Changing a nanobody against a GST N-terminal domain

The surface this nanobody covers runs from the end of a helix, through a loop, across neighbouring strands and onto a second helix. It belongs to a GST N-terminal domain-containing protein from the Patescibacteria group, and the sequence may be just one domain of that protein. Structures and outcomes alike are computational: a prediction, not an assay, decides each verdict.

Target: MVIYVKTGCPFCAKVLAVARELNVALEERNIADLGVADELIARGGKRQVPYVVDEKNNVEMYESGDIVEYLKKTYDEGDT

Starting nanobody: QVQLVESGGGLVQPGGSLRLSCAASGFTVSDYNMAWFRQAPGKEREGVSWLNGYNGFATYVDSVKDRFTISRHNANNTVYLQMNMLKPEDTAIYYCAARSSGLVRGPAEYFDYWGQGTQVTVSS

Numbering is sequential along each chain, not by an antibody scheme. Binder positions 50 to 57 lie in the CDR2 loop and 99 to 110 in CDR3. Changed residues are always the binder's, and the partners they touch are the target's. Each round is built on, and compared with, the working design, the best so far.

Round 1. Tyr54→Gln + Gly102→Asp + Leu103→Lys. Tyr54 rests against the target's Gly45, Lys46 and Tyr62, Gly102 shares a backbone hydrogen bond with Tyr62, and Leu103 touches Met61. The interaction is predicted to benefit, and all three changes enter the working design. Gln54 touches only Gly45. Asp102 keeps the backbone bond and lies against Tyr62 and Glu63, while Lys103 reaches Asp66, which loses its salt bridge to the binder's Arg99. Lysine may suit this acidic patch, but no change can be credited alone.

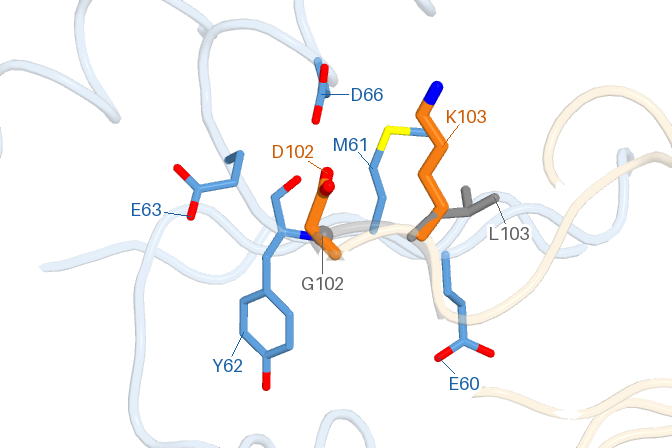
Gly102→Asp + Leu103→Lys near Met61, Tyr62, Glu63 and Asp66, with old side chains gray, new ones orange and target residues blue. Dashes in these pictures mark polar contacts in a single prediction; the text counts only contacts that most of the models share.

Round 2. Asn52→Ile. Asn52 hydrogen-bonds to the target backbone at Arg43 and Gly44, where the helix ends. This is probably a far worse binder, and it is set aside. The model cannot place it reliably on the target. Isoleucine's side chain cannot hydrogen-bond, so it likely leaves those backbone groups without a partner.

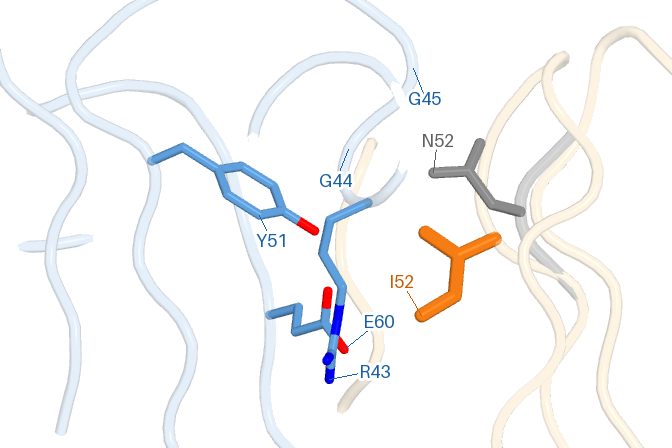
Asn52→Ile, laid onto the earlier design's pose, near Arg43, Gly44 and Gly45.

Round 3. Phe57→Arg. Phe57 leans on the target's Arg43. The predicted effect on affinity is beneficial, and Arg57 joins the working design. It still lies against Arg43, but adds a hydrogen bond to that residue's backbone and a salt bridge to Glu60. These polar links, impossible for phenylalanine, probably outweigh the cost of bringing two arginines together.

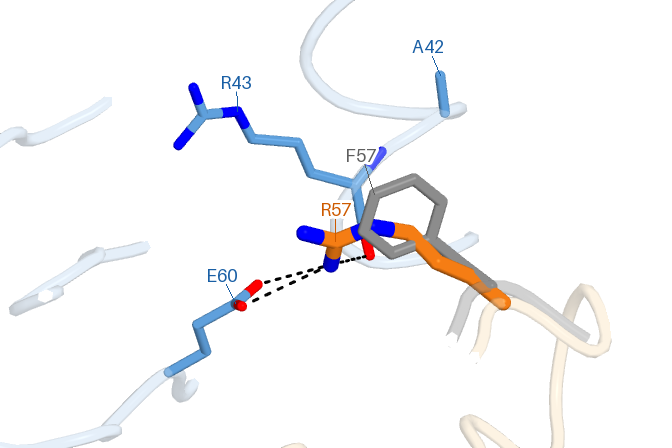
Phe57→Arg beside Ala42, Arg43 and Glu60.

Round 4. Asp102→Glu + Arg105→Tyr + Tyr110→Trp. Asp102 contacts the target's Tyr62 and Glu63, and Tyr110 now touches Met61. Arg105 forms salt bridges with Glu55 and Glu60, a hydrogen bond with Asn58 and a backbone bond with Glu60. The modelled complex seems far more loosely bound, and the changes are dropped. No dependable placement emerges. Losing the arginine's charge is a plausible cause, though this round cannot separate the three.

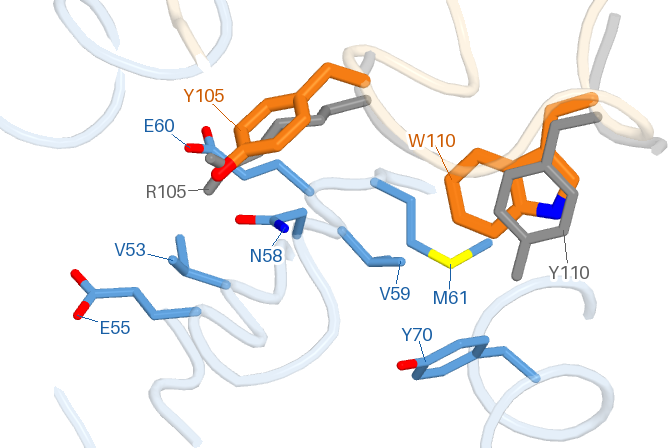
Arg105→Tyr + Tyr110→Trp near Glu55, Asn58, Glu60, Met61 and Tyr70.

Round 5. Arg99→Thr. Arg99 has had no lasting contact with the target since round 1. The interaction is predicted to benefit greatly, and Thr99 is carried forward. It makes no lasting contact either. Elsewhere, the binder's Asp102 comes against Asp66, and its Arg105 loses the hydrogen bond to Asn58. These shifts do not explain the gain, which may arise indirectly through the shape of CDR3.

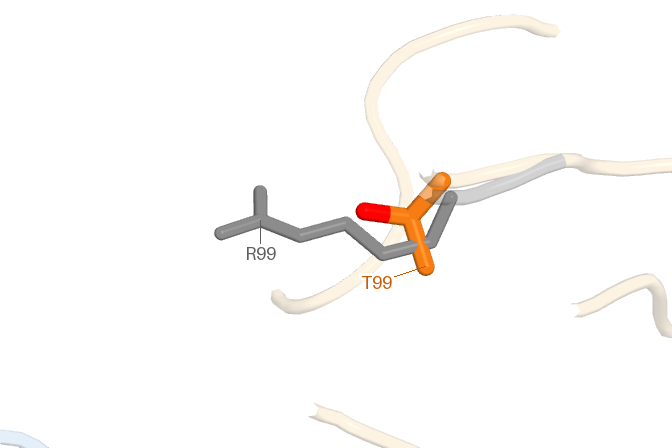
Arg99→Thr, with no target residue close enough to be drawn.

Round 6. Tyr110→His. Tyr110 sits against the target's Met61. The variant is probably a better binder and becomes the working design. His110 keeps that contact, while the binder's Ser101 gains a hydrogen bond and its Asp102 a salt bridge, both to the target's Lys46. The binder's Glu109 loses a salt bridge to Lys73. The smaller ring may let CDR3 settle toward Lys46.

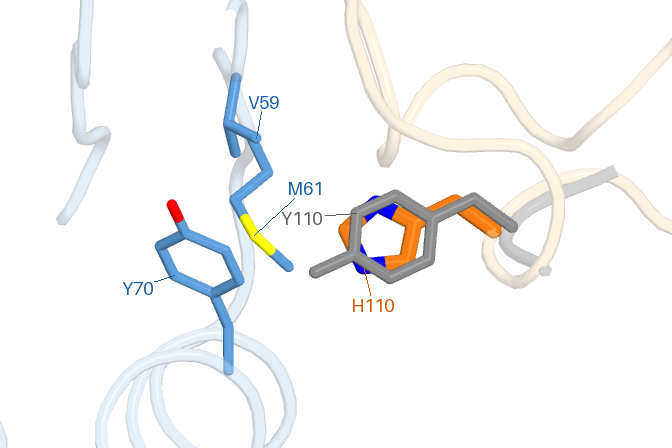
Tyr110→His beside Val59, Met61 and Tyr70.

Round 7. Asn52→Asp. Asn52 still bonds to the backbone of the target's Arg43 and Gly44. The expected effect on affinity is strongly detrimental, so asparagine stays. The model finds no trustworthy arrangement for the pair. Aspartate has nearly the same shape but cannot donate a hydrogen bond, and its charge would likely repel the carbonyl oxygens exposed at a helix end.

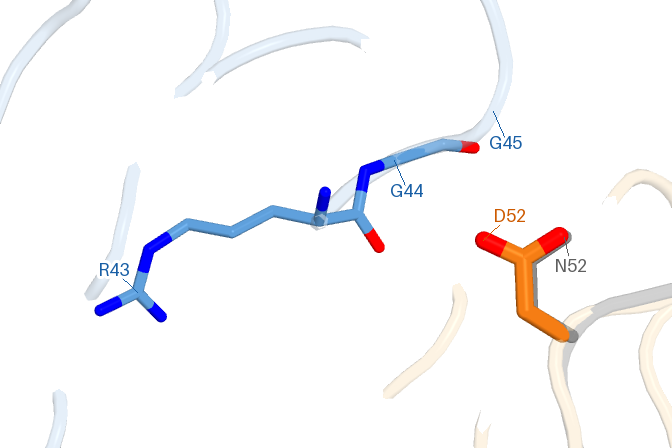
Asn52→Asp, laid onto the earlier design's pose, near Arg43, Gly44 and Gly45.

Round 8. Gly106→Phe. Gly106 pairs backbone to backbone with the target's Asn58. With phenylalanine, the predicted complex seems much more loosely bound, and the change is discarded. The ring reaches Val59, Met61 and Tyr70, but the backbone bond disappears, and the binder's His110 leaves Met61. New hydrophobic contact apparently cannot repay the disturbance to the loop.

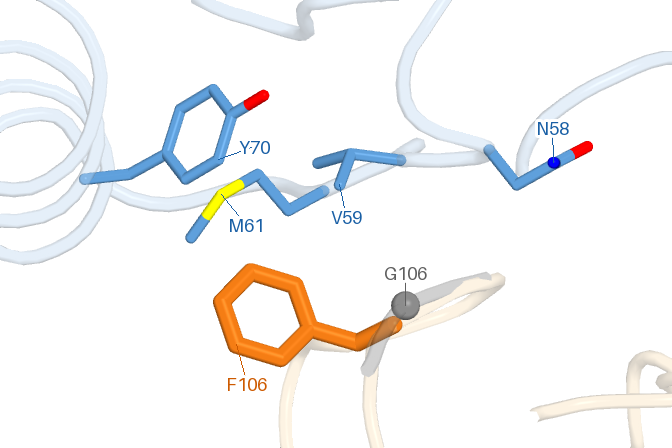
Gly106→Phe among Asn58, Val59, Met61 and Tyr70.

Round 9. Asn55→Ser. Asn55 hydrogen-bonds to the target backbone at Ile41 and Ala42 and touches Gly45. The interaction is predicted to be essentially unaffected, and the working design keeps Asn55. Serine only grazes the helix end, and the binder's Asn52 loses its bond to Arg43, while its Glu109 regains the salt bridge to Lys73. Asn55's bonds therefore look dispensable, or are offset by that gain.

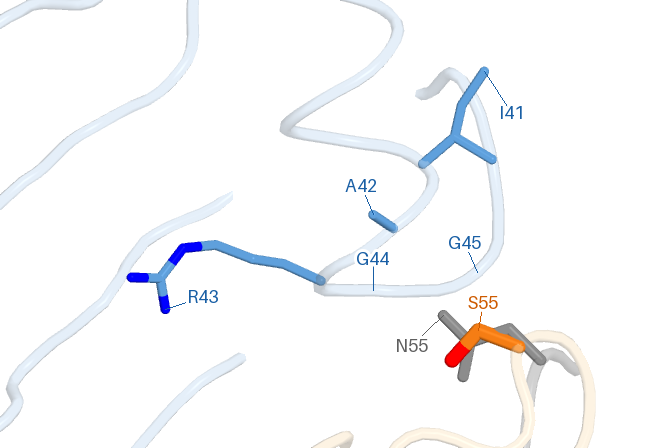
Asn55→Ser beside Ile41, Ala42, Arg43 and Gly45.

Round 10. Arg105→Leu. Arg105 bridges the target's Glu55 and Glu60 and again hydrogen-bonds to Asn58. The result is probably a much worse binder and is not kept. Its position on the target is left uncertain. Leucine offers bulk but nothing for two carboxylates, which suggests that the charge matters and that its removal could account for round 4 as well.

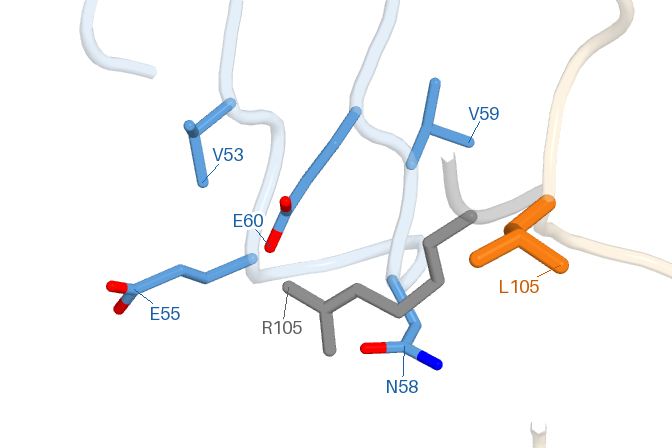
Arg105→Leu near Glu55, Asn58, Val59 and Glu60.

Round 11. Asn55→Pro. Asn55 holds its backbone partners, the target's Ile41 and Ala42, and contacts Gly45. The computed effect on affinity is detrimental, and the working design stands. Proline rests against Ala42, while the binder's Asn52 loses its bond to Gly44 and its Gln54 leaves Gly45. Since serine gives up Asn55's bonds at no evident cost, the likelier problem is proline's rigid backbone distorting CDR2.

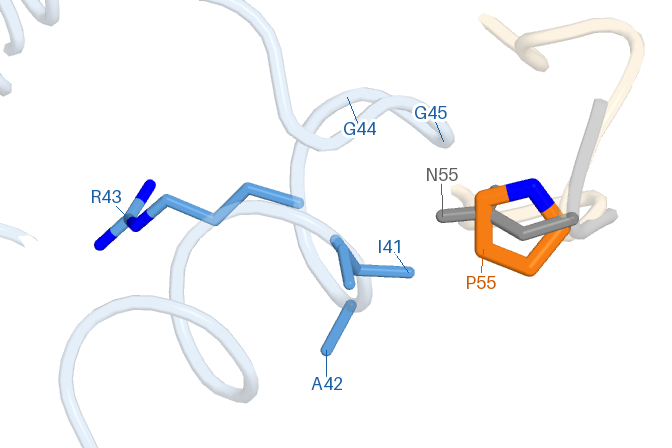
Asn55→Pro beside Ile41, Ala42, Gly44 and Gly45.

Round 12. Val104→Ile. Val104 nestles among the target's Gly44, Tyr51, Glu60 and Tyr62, with a backbone bond to Glu60. In the model the complex seems more loosely bound, so valine remains. Isoleucine keeps all of these except Gly44, but the binder loses polar links from Ser101 to Lys46, Lys103 to Asp66 and Arg105 to Asn58. The pocket is probably tight enough that one extra carbon displaces the loop.

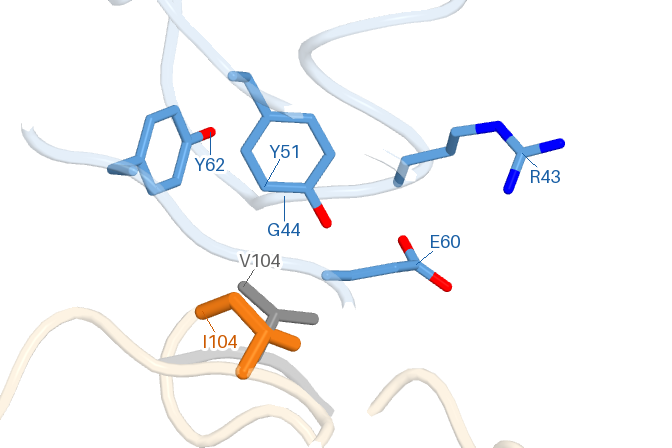
Val104→Ile among Gly44, Tyr51, Glu60 and Tyr62.

Round 13. Asp102→Phe. Asp102 has a salt bridge to the target's Lys46 and a backbone bond to Tyr62, but sits near the like charges of Glu63 and Asp66. The interaction is predicted to suffer, and the change is left behind. Phenylalanine keeps the backbone bond and lies against Lys46, Tyr62 and Glu63. Its own salt bridge is gone, as are the binder's links from Ser101 to Lys46 and Lys103 to Asp66. A large ring may fit this charged site poorly.

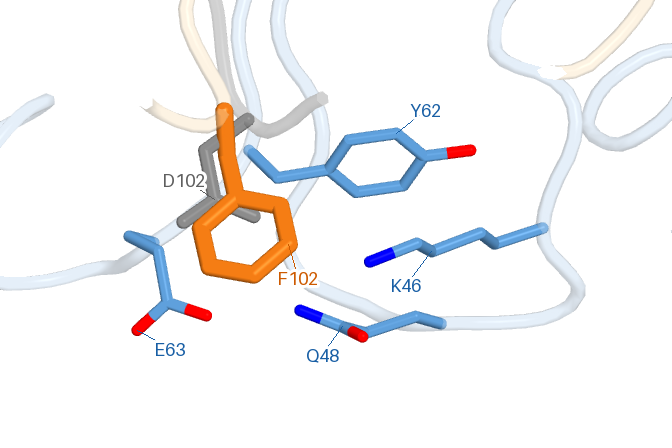
Asp102→Phe near Lys46, Gln48, Tyr62 and Glu63.

Round 14. Asp102→Leu. The aspartate again starts paired with the target's Lys46 and bonded to the Tyr62 backbone. This is probably a neutral change for binding, and Asp102 is retained. Leucine makes and loses the same contacts as phenylalanine, so contacts do not explain their difference. The salt bridge appears inessential, perhaps because removing the charge also relieves repulsion from Glu63 and Asp66.

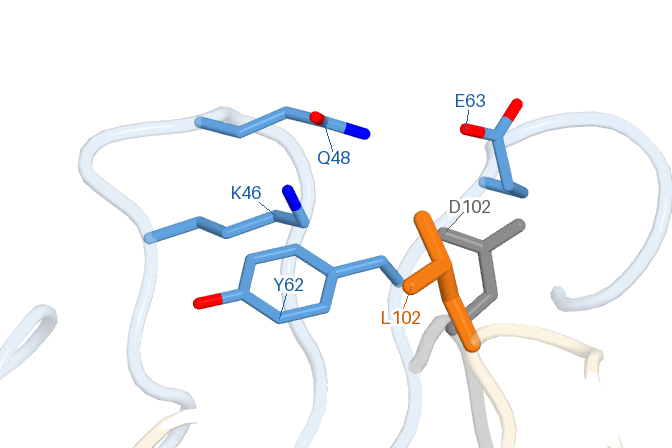
Asp102→Leu near Lys46, Gln48, Tyr62 and Glu63.

Round 15. Asp102→Gly + Lys103→Gly + Val104→Tyr. Asp102 pairs with the target's Lys46, Lys103 touches Met61 and forms a salt bridge with Asp66, and Val104 fills the pocket by Tyr51 and Tyr62. The predicted effect on affinity is severely detrimental, and none is adopted. The glycines merely brush the strand. Tyr104 holds only Glu60, and the binder's Gly106 loses its bond to Asn58. A floppier loop and an oversized pocket residue could both contribute.

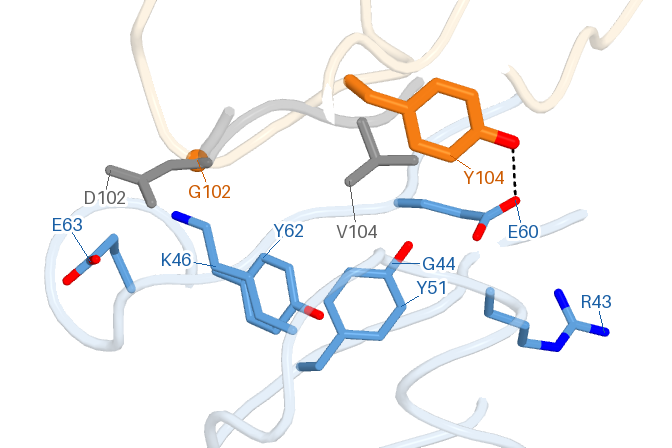
Val104→Tyr + Asp102→Gly near Lys46, Tyr51, Glu60 and Tyr62.

Round 16. Gly106→Ser. Gly106 makes its backbone bond with the target's Asn58. The computed complex seems far more loosely bound, and glycine is kept. Serine loses that bond and only skims Asn58, Val59 and Met61, while the binder's Lys103 draws back from Met61 and Asp66. With small and large side chains both costly, the loop probably needs a backbone shape or close approach that glycine allows.

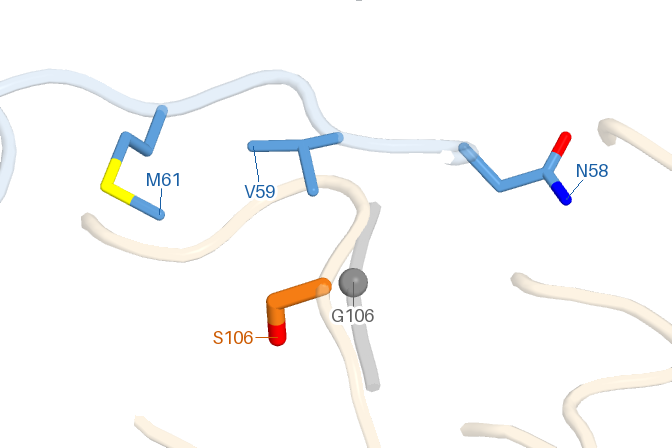
Gly106→Ser beside Asn58, Val59 and Met61.

Round 17. Asn52→Ser + Arg57→Val + Asp102→Tyr. Asn52 bonds to the target's Arg43 and Gly44, Arg57 to Arg43 and Glu60, and Asp102 to Lys46 and Tyr62. The interaction is predicted to suffer heavily, so the working design is unchanged. Ser52 has no consistent partner, and Val57 scarcely reaches Ala42. Tyr102 keeps the Tyr62 backbone bond and touches Glu63. CDR2's loosened hold on the helix end is a likely cause, although no change is isolated.

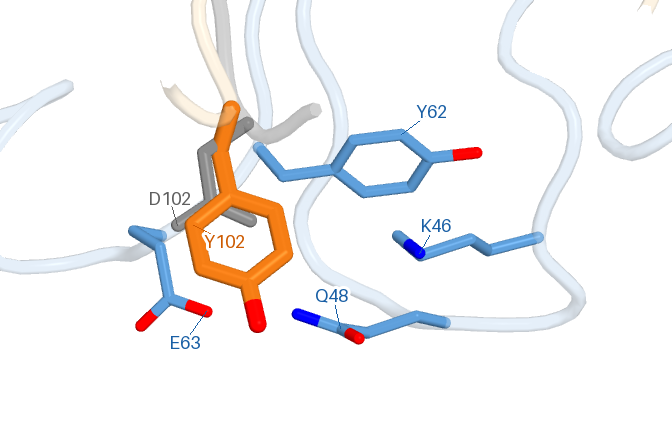
Asp102→Tyr near Lys46, Gln48, Tyr62 and Glu63.

Round 18. Asn52→His. Asn52 engages the target backbone at both Arg43 and Gly44. The variant is probably a worse binder and is not taken up. Histidine touches and bonds to Gly44 but misses Arg43, and the binder's Gln54 and Asn55 both leave Gly45. Its ability to donate a hydrogen bond may explain why it costs less than isoleucine or aspartate, while its bulk may nudge CDR2 away.

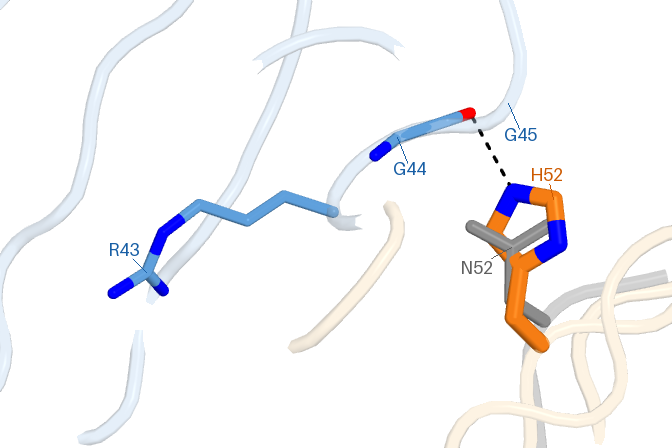
Asn52→His beside Arg43, Gly44 and Gly45.

The best design overall is the one reached in round 6, carrying Tyr54→Gln + Phe57→Arg + Arg99→Thr + Gly102→Asp + Leu103→Lys + Tyr110→His. It is predicted to bind far better than the start, with a confidently modelled interface.

Final nanobody: QVQLVESGGGLVQPGGSLRLSCAASGFTVSDYNMAWFRQAPGKEREGVSWLNGQNGRATYVDSVKDRFTISRHNANNTVYLQMNMLKPEDTAIYYCAATSSDKVRGPAEHFDYWGQGTQVTVSS

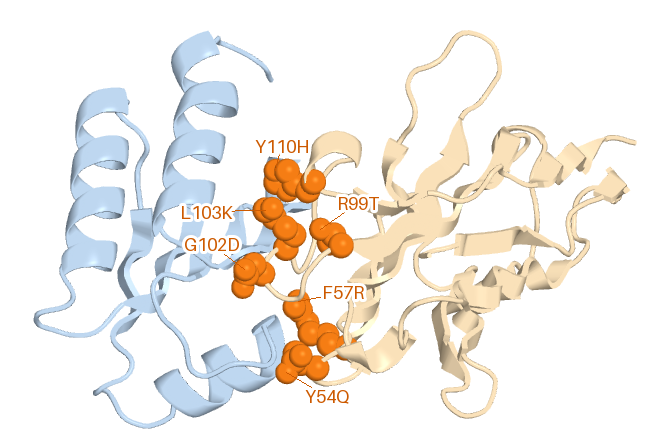
The whole final complex, with the target pale blue, the binder pale orange and side chains that differ from the start as orange spheres.

The predictions favor a binder that grips two features of this target. At the helix end, the backbone of Arg43 and Gly44 calls for a compact, neutral hydrogen-bond donor, best supplied by the binder's Asn52, with Arg57 alongside reaching Glu60. Along the target strand from Asn58 to Tyr62, they favor backbone pairing by binder positions 102, 104 and 106. That means valine at 104 for the pocket by Tyr51 and Tyr62, arginine at 105 for Glu55 and Glu60, and glycine at 106.

Around this core, the model prefers threonine to arginine at binder position 99 and histidine to tyrosine at 110. Lys103 complements the target's Asp66, though it was never tested alone. Position 55 tolerates serine, and 102 tolerates leucine. The predictions argue against hydrophobic, acidic or bulky replacements at 52, proline at 55, phenylalanine at 102, anything larger than valine at 104, losing the charge at 105, and adding a side chain at 106.